# Shaping an antibody Fv against mRNA interferase

The target is mRNA interferase: MVKEITRGDIFFADLSPVTGSEQGGVRPVLIIQNDAGNTFAPTTIIAAITAKKTKKALPTHVAIKKEDAGVGSDSVILCEQVRTIDKVRLREKTGHLSPDIMKKVNLAIKKSLSI

The starting Fv, with VH and VL each numbered sequentially: VH: EVQLVESGGGLVQPGGSLRLSCAASGFNFQYFRMNWVRQAPGKGLEWVGEIKSKNNGGTTHYAESVKGRFTISRDDSKNSLYLQMNSLKTEDTAVYYCARYQGLLTENDRIVPALDPWGQGTTVTVSS VL: DIVMTQTPLSLSVTPGQPASISCKSSQSLLHSNGITYFNWVLQKPGQSPQRLIYEDSDRASGVPDRFSGSGSGTDFTLKISRVEAEDVGVYYCMQSLSLITFGQGTKLEIK

Computed backbone of the complex, before any changes:
């Protein structure tokens, strides 16, 4: 089975095993790699998603509501927590973010990478 | 607001057919695995079957008691889930619920599998 | 087929007292991906079923904190620290590791 992957997709991905303070286990992620890479490479690039609350939001954080991503709770995309993963780690796709939310993601990524 | 509403229940004779519908609203239906669960009068819950989202293969699975007689389908353009019931038996008499299944990210930042939400149910009576 | 066995099947409790419901699966529900494919479901009188709690404390919206759970891969327990009249109904355990199966249900009544 070959999964069709596009930028803006929300997948659950198996991020095990991990080292240090990395997020592990099966977790929601946002696909942020361009679609040429998503089509032709064995890997993709993701940003982590968390429901953890923080006192101060970073400019690299994008808030999303539970219905935006199909993940069950209001959550935050952590655009500073970017990772390359092999596509075989992807499990179920649960959603696809709107263009308006992806504009916010694009800005947050630019801030994270100073571009 | 997330809602599931079943319809199409009624009285049917043994050997007959009936088609149930489940209308979804308030969420992106196309990305979710959906289920049918039934409850015979005075009895417990019995899973009937599932259909995965199209992006995850669109495959179906059935309880042994209904395999070959029931068919689950979906129409993502209408946000609708269907249960086609053929060769009905008196044992199929039940309230039929649709339910959404997926892994959920909880407020405690944990991943849980869940059936949530459930519809209100539609009653099927198979009787001579 | 994974068999889910609930005990007791019926429970009558004085208001304010604790209650405990057990569920045992015929095989471990803990998957190598770290997820335990187990839930408690409640059906109140005249209502459709609703999600109640996952394992220990991941309660559905609106479920009070007097409900708690515990479990290992095969043995699961639901506890209500102080039963109230609104808690009446039938409690089902549910596995979703391999297809879906429910326990027989435990009917909770108030004395």
């Amino acid at each position: 089975m070959v999964k069709e992957i596009t930028r803006g997709d929300i997948f659950f991905a198996d991020l095990s095993p991990v080292t240090g303070s990395e997020q592990g286990g099966v977790r929601p992620v946002l696909i942020i790699q361009n679609d040429a890479g998503n089509t032709f490479a064995p890997t993709t690039i993701i940003a982590a998603i968390t429901a953890k609350k923080t006192k101060k939001a970073l400019p690299t954080h994008v808030a999303i509501k539970k219905e935006d991503a199909g993940v069950g709770s209001d959550s935050v995309i952590l655009c500073e927590q970017v990772r390359t993963i092999d596509k075989v780690r992807l499990r179920e796709k649960t959603g696809h973010l709107s263009p308006d939310i992806m504009k916010k993601v694009n800005l947050a990524i630019k801030k994270s990478l100073s571009i | 607001e997330v809602q599931l509403v079943e319809s199409g229940g009624g009285l049917v004779q043994p050997g007959g057919s009936l088609r149930l519908s489940c209308a979804a609203s308030g969420f992106n239906f196309q990305y979710f695995r959906m289920n049918w669960v039934r409850q015979a009068p005075g009895k417990g819950l019995e899973w009937v079957g599932e259909i995965k989202s199209k992006n995850n293969g669109g495959t179906t699975h059935y309880a042994e008691s209904v395999k070959g007689r029931f068919t689950i389908s979906r129409d993502d353009s209408k946000n609708s889930l269907y249960l086609q019931m053929n060769s009905l038996k008196t044992e199929d008499t039940a309230v039929y619920y649709c339910a959404r299944y997926q892994g959920l990210l909880t407020e405690n930042d944990r991943i849980v599998p869940a059936l949530d939400p459930w519809g209100q149910g539609t009653t099927v009576t198979v009787s001579s | 087929d994974i068999v889910m066995t609930q005990t007791p099947l019926s429970l009558s409790v004085t208001p304010g007292q604790p209650a405990s419901i057990s569920c045992k699966s015929s095989q471990s529900l803990l998957h190598s991906n770290g997820i335990t494919y187990f839930n408690w479901v409640l059906q109140k009188p005249g209502q459709s079923p609703q999600r109640l709690i996952y394992e220990d404390s991941d309660r559905a919206s609106g479920v009070p904190d007097r409900f708690s759970g515990s479990g290992s891969g095969t043995d699961f327990t639901l506890k209500i620290s102080r039963v109230e009249a609104e808690d009446v109904g039938v409690y089902y355990c549910m596995q979703s590791l391999s297809l879906i199966t429910f326990g027989q249900g435990t009917k909770l009544e108030i004395k």

All the structures and binding effects described here are computed predictions, not measurements.

## The middle of CDR-H3

Round 1 tries VH Leu105→His. The leucine rests against target Ala51 and Val71, and its backbone forms hydrogen bonds with target Val71 and Ser73. Could this change cost the binder some of its predicted grip?

Result: Yes, the modelled grip loosens sharply. The variant has no reliable pose, so its contacts are unknown. A polar ring may be a poor substitute for leucine against these nonpolar side chains.

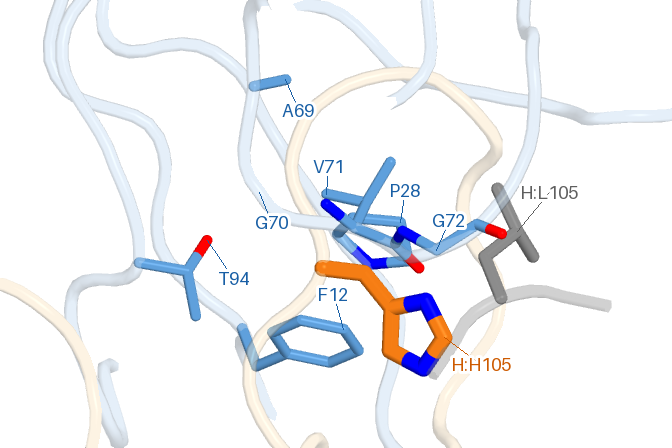
VH Leu105→His laid onto the earlier pose, with the old side chain gray, the new one orange, and target residues including Phe12, Pro28 and Val71 blue. These views use one predicted model apiece and draw its polar contacts as dashes; the text counts only contacts that most of the models share.

Round 2 tries VH Leu105→Ile, replacing the same leucine beside target Ala51 and Val71. How does this affect the computed favourability of binding?

Result: It drops steeply in the prediction, and the starting design remains the current lead. Again, the binder cannot be placed with confidence. Isoleucine is as greasy as leucine but branches closer to the backbone, so the two rounds together suggest that this site depends on leucine's shape.

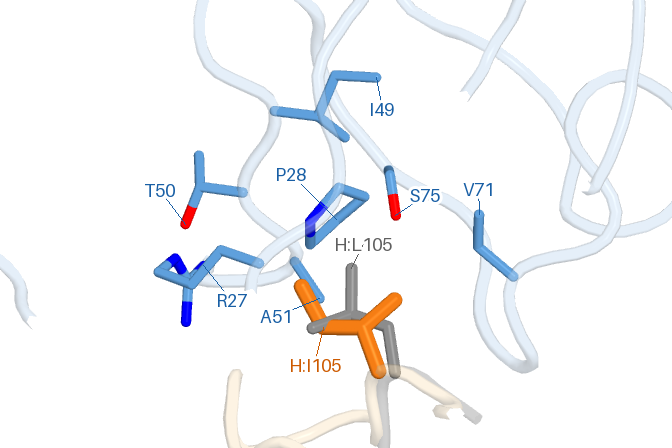
VH Leu105→Ile among target residues including Pro28, Thr50, Ala51 and Val71.

## CDR-H2 and CDR-H1

Round 3 tries VH Asn56→Asp. The asparagine lies against target Glu92. Is predicted binding gained or reduced?

Result: Predicted binding is gained, and this variant becomes the current lead. The aspartate forms a salt bridge with target Lys3, which plausibly outweighs repulsion from the nearby target Glu92.

Other contacts rearrange too. VH Arg33 pairs with target Glu92, and VL Asn33 gains a backbone hydrogen bond with target Val26. CDR-H3 gives up some hydrogen bonding to target Ser73 and some packing against target Ala51.

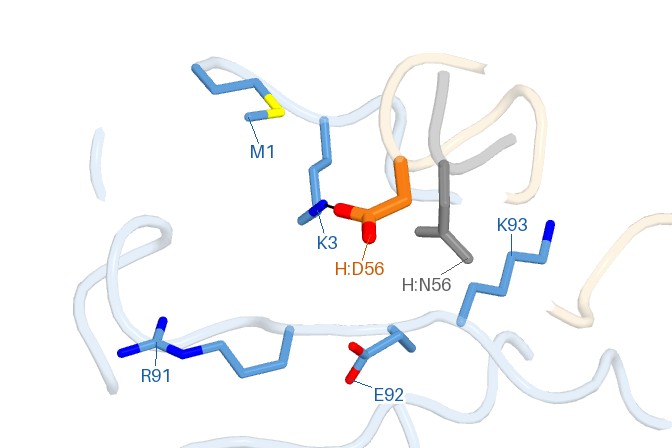
VH Asn56→Asp near target Lys3, Arg91, Glu92 and Lys93.

Round 4 tries VH Tyr31→Arg in CDR-H1. The tyrosine lies across target Lys93, Thr94 and Gly95. Would the change tighten or loosen the modelled grip?

Result: It loosens the predicted grip by a wide margin. No dependable pose emerges, so any explanation is tentative. Arginine removes the aromatic ring and may bring a positive charge too close to target Lys93.

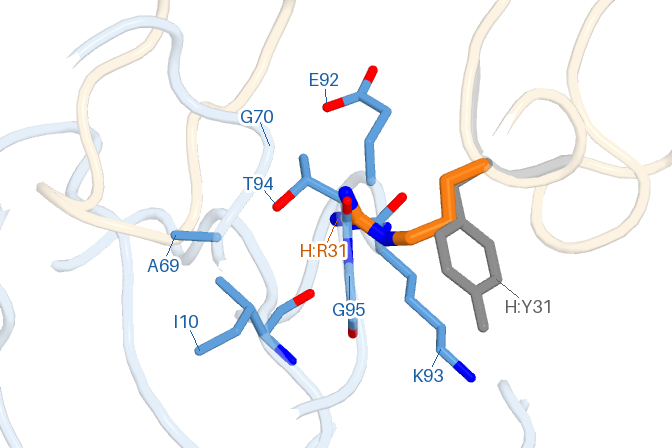
VH Tyr31→Arg laid onto the earlier pose, near target Lys93, Thr94 and Gly95.

Round 5 tries VH Asn55→Leu in CDR-H2. In the current lead, this asparagine only grazes target Lys3, Glu4, Phe11 and Lys93. Should we expect a better binder from this change?

Result: No, it is predicted to be a worse one. The leucine makes only faint contact with target Lys3, Phe11 and Arg91, and the binder shifts position. CDR-H3 recovers the contacts lost in round 3, but CDR-H1 loses its packing against target Gly70, Thr94 and Gly95. A polar amide probably suits these largely charged surroundings better.

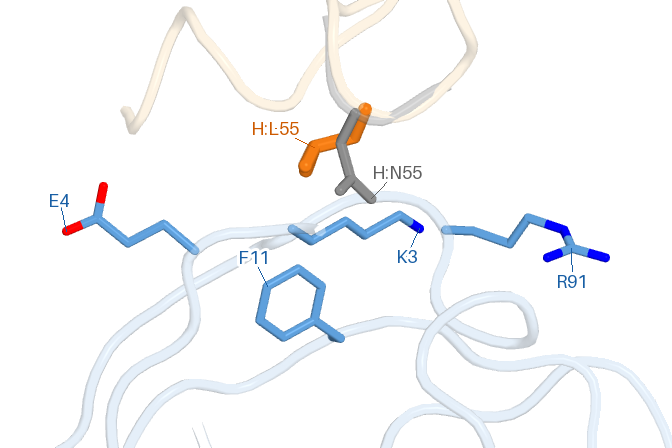
VH Asn55→Leu near target Lys3, Glu4, Phe11 and Arg91, with the earlier binder laid onto the new pose.

## Around target Phe12 and the Gly70 loop

Round 6 tries VH Gly103→Leu in CDR-H3. With no side chain, the glycine scarcely reaches target Phe12 and Val71. Could a leucine here cost the binder some of its computed grip?

Result: No, the predicted grip tightens greatly, and the change joins VH Asp56 in the current lead. The leucine settles against target Phe12, although the salt bridge between VH Arg33 and target Glu92 disappears. The likely benefit comes from filling an empty space and covering the aromatic ring.

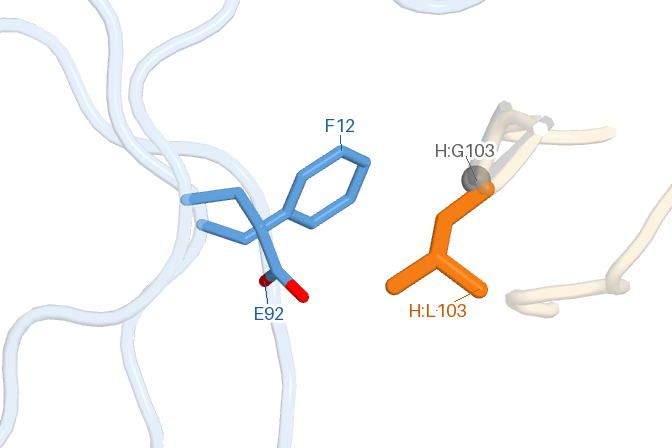
VH Gly103→Leu beside target Phe12 and Glu92.

Round 7 tries VH Phe32→Leu in CDR-H1. The phenylalanine sits against target Gly70. What happens to the predicted favourability of binding?

Result: It is essentially unaffected in the model, so the current lead stays. The leucine finds no stable contact with the target. In CDR-H3, VH Leu105 loses packing against target Pro28 and Thr50, while nearby loop residues gain contacts with target Ala51 and Ser73, perhaps balancing the losses.

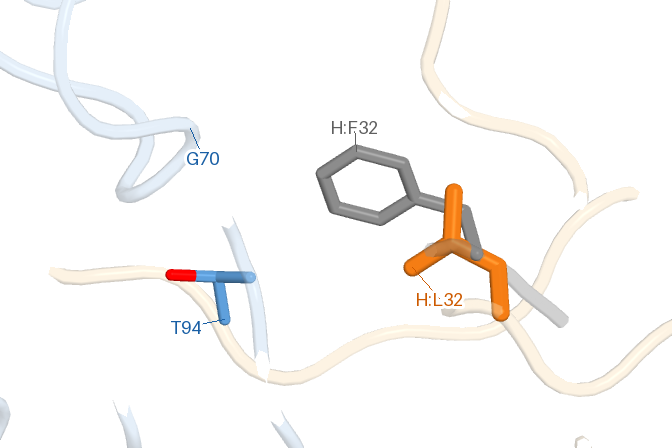
VH Phe32→Leu with target Gly70 and Thr94.

Round 8 tries VH Phe32→Gln, replacing the same ring beside target Gly70 with an amide. Does modelled binding rise or fall?

Result: Neither; predicted binding is about the same, and the phenylalanine stays. The glutamine just brushes target Thr94, while other VH residues pick up packing against target Glu67, Lys93 and His96. With two quite different replacements tolerated, the ring seems dispensable.

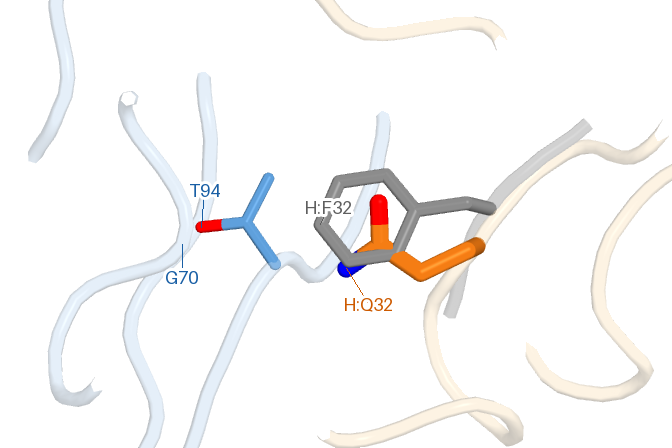
VH Phe32→Gln with target Gly70 and Thr94.

Round 9 tries VH Leu104→Ile in CDR-H3. The leucine makes only glancing contact with target Val71 and Gly72. Would its isomer tighten or loosen the predicted grip?

Result: It tightens the modelled grip, and the change is carried into the current lead. The isoleucine now fits against target Gly72. Branching nearer the backbone may put its bulk where it can meet this target loop.

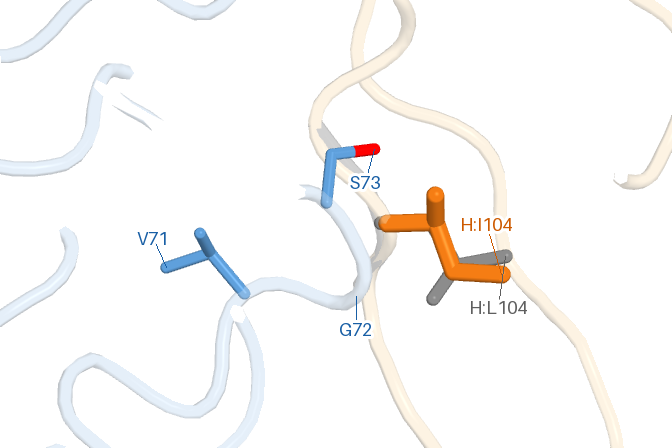
VH Leu104→Ile beside target Val71, Gly72 and Ser73.

Round 10 tries VH Leu103→Lys, replacing the leucine that covers target Phe12. Would ordering this variant be expected to give us a better binder than the current lead?

Result: No, the prediction is a roughly equivalent binder, so the leucine is kept. The lysine still leans on target Phe12 and adds packing and a salt bridge with target Glu92. Meanwhile, VH Asp109 loses a backbone hydrogen bond to target Arg27. Lysine's hydrocarbon stem probably stands in for leucine, while the lost bond and the cost of partly burying a charge may offset the salt bridge.

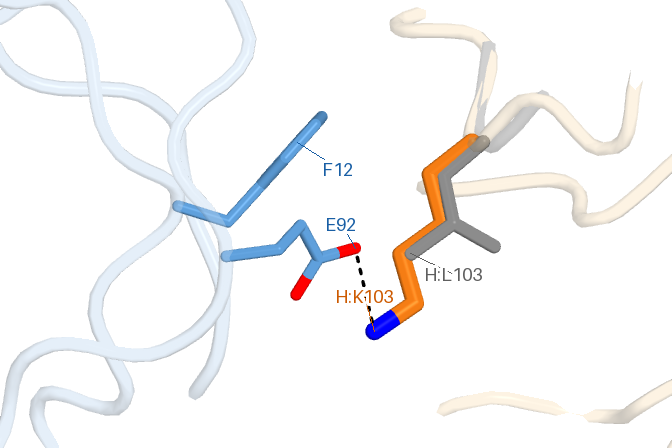
VH Leu103→Lys beside target Phe12 and Glu92.

## The edges of the interface

Round 11 tries VH Thr106→Asp in CDR-H3. The threonine lightly touches target Ala51 and Ser73. Could the added charge weaken the modelled grip?

Result: No, the predicted grip stays much as before, and the change is set aside. The aspartate skims the same residues, which suggests that this side chain contributes little.

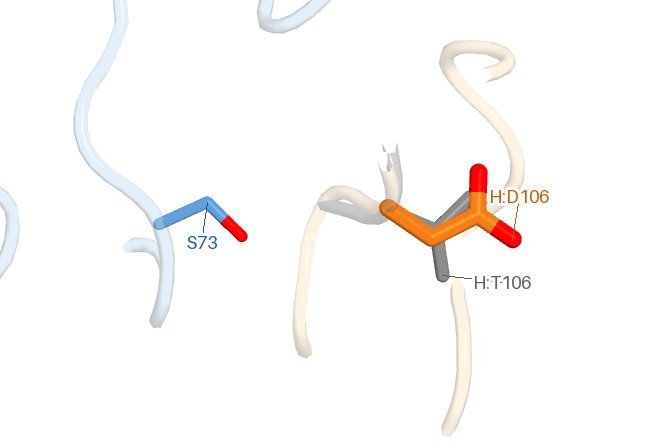
VH Thr106→Asp near target Ser73.

Round 12 tries VH Gly26→Glu in CDR-H1. The glycine is only just within reach of target Glu67. How does the computed favourability of binding respond?

Result: It hardly moves in the prediction, and the glycine stays. The glutamate also has only marginal contact with target Glu67, so the like charges probably have room to avoid each other.

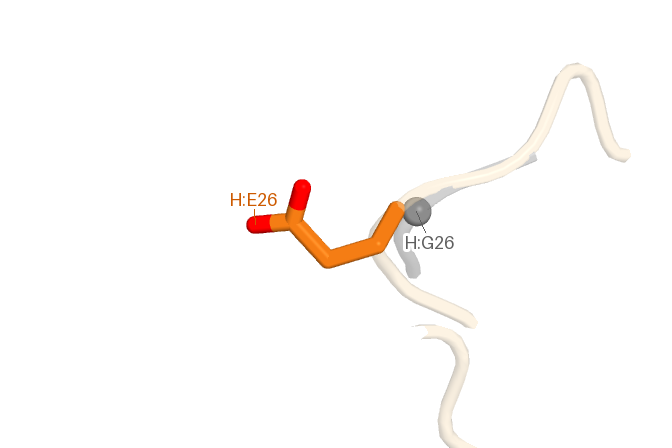
VH Gly26→Glu, with no target residue close enough to be drawn.

## Beside target Lys93

Round 13 tries VH Asn55→Gln. In the current lead, the asparagine rests against target Lys93. Is predicted binding gained or reduced with a longer amide?

Result: Neither; computed binding is effectively unchanged, and the asparagine remains. The glutamine keeps the contact with target Lys93. Alongside the leucine in round 5, this suggests that polarity matters more here than exact length.

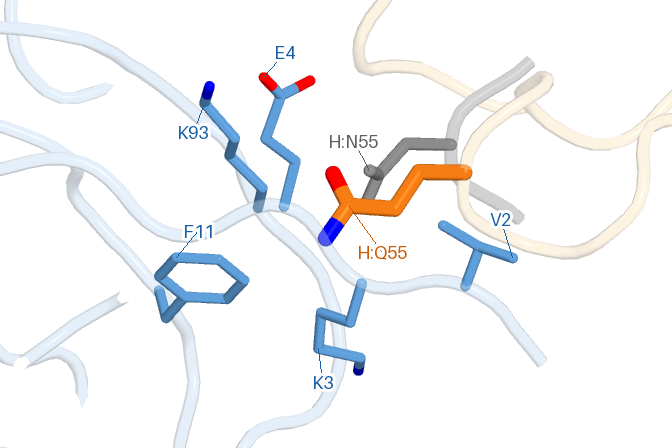
VH Asn55→Gln near target Lys3, Glu4, Phe11 and Lys93.

Round 14 tries VH Tyr31→Phe, removing the hydroxyl from the ring that spans target Lys93, Thr94 and Gly95. Would this tighten or loosen the expected grip?

Result: Likely neither, according to the prediction, so the tyrosine is kept. Phenylalanine covers the same stretch, though the backbone hydrogen bond from VH Asp109 to target Arg27 is lost. Given the outcome with arginine, the ring appears to matter much more than its hydroxyl.

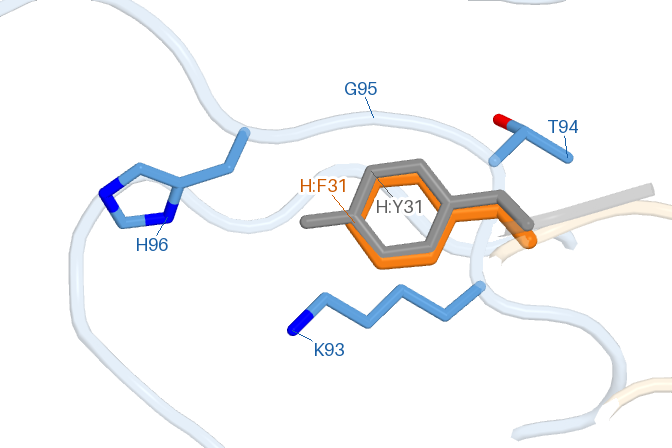
VH Tyr31→Phe with target Lys93, Thr94, Gly95 and His96.

## The whole interface

The best design overall is the round 9 variant, which carries VH Asn56→Asp/Gly103→Leu/Leu104→Ile. It is predicted to bind far better than the starting Fv, and its interface is modelled with confidence.

Its sequence: VH: EVQLVESGGGLVQPGGSLRLSCAASGFNFQYFRMNWVRQAPGKGLEWVGEIKSKNDGGTTHYAESVKGRFTISRDDSKNSLYLQMNSLKTEDTAVYYCARYQLILTENDRIVPALDPWGQGTTVTVSS VL: DIVMTQTPLSLSVTPGQPASISCKSSQSLLHSNGITYFNWVLQKPGQSPQRLIYEDSDRASGVPDRFSGSGSGTDFTLKISRVEAEDVGVYYCMQSLSLITFGQGTKLEIK

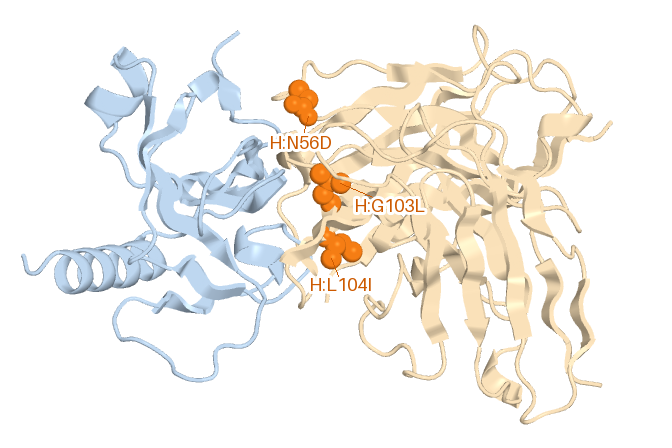
The final complex, with the target pale blue, the binder pale orange and the side chains that differ from the start shown as orange spheres.

The predictions favor a CDR-H3 that fits closely against the target's nonpolar surface. VH position 103 does best with a side chain that reaches target Phe12, and leucine and lysine both serve. Isoleucine is preferred at VH 104, against target Gly72. At VH 105 the preference reverses in favor of leucine, which nestles among target Pro28, Thr50, Ala51 and Val71.

Around that core, the models favor an aromatic ring at VH 31, a polar amide at VH 55 and an aspartate at VH 56 to meet target Lys3. The final model also pairs VH Asp109 with target Arg27 and VH Arg100 with target Glu67. It places VH Ile111 on target Phe12, and VL Asn33 and VL Ile35 on target Val26, although no round tests these positions or the two in those charge pairs.

The changes tried at VH 26, 32 and 106 make little predicted difference. The ones the predictions argue against are histidine or isoleucine at VH 105, arginine in place of the ring at VH 31, and leucine among the charged target residues around VH 55.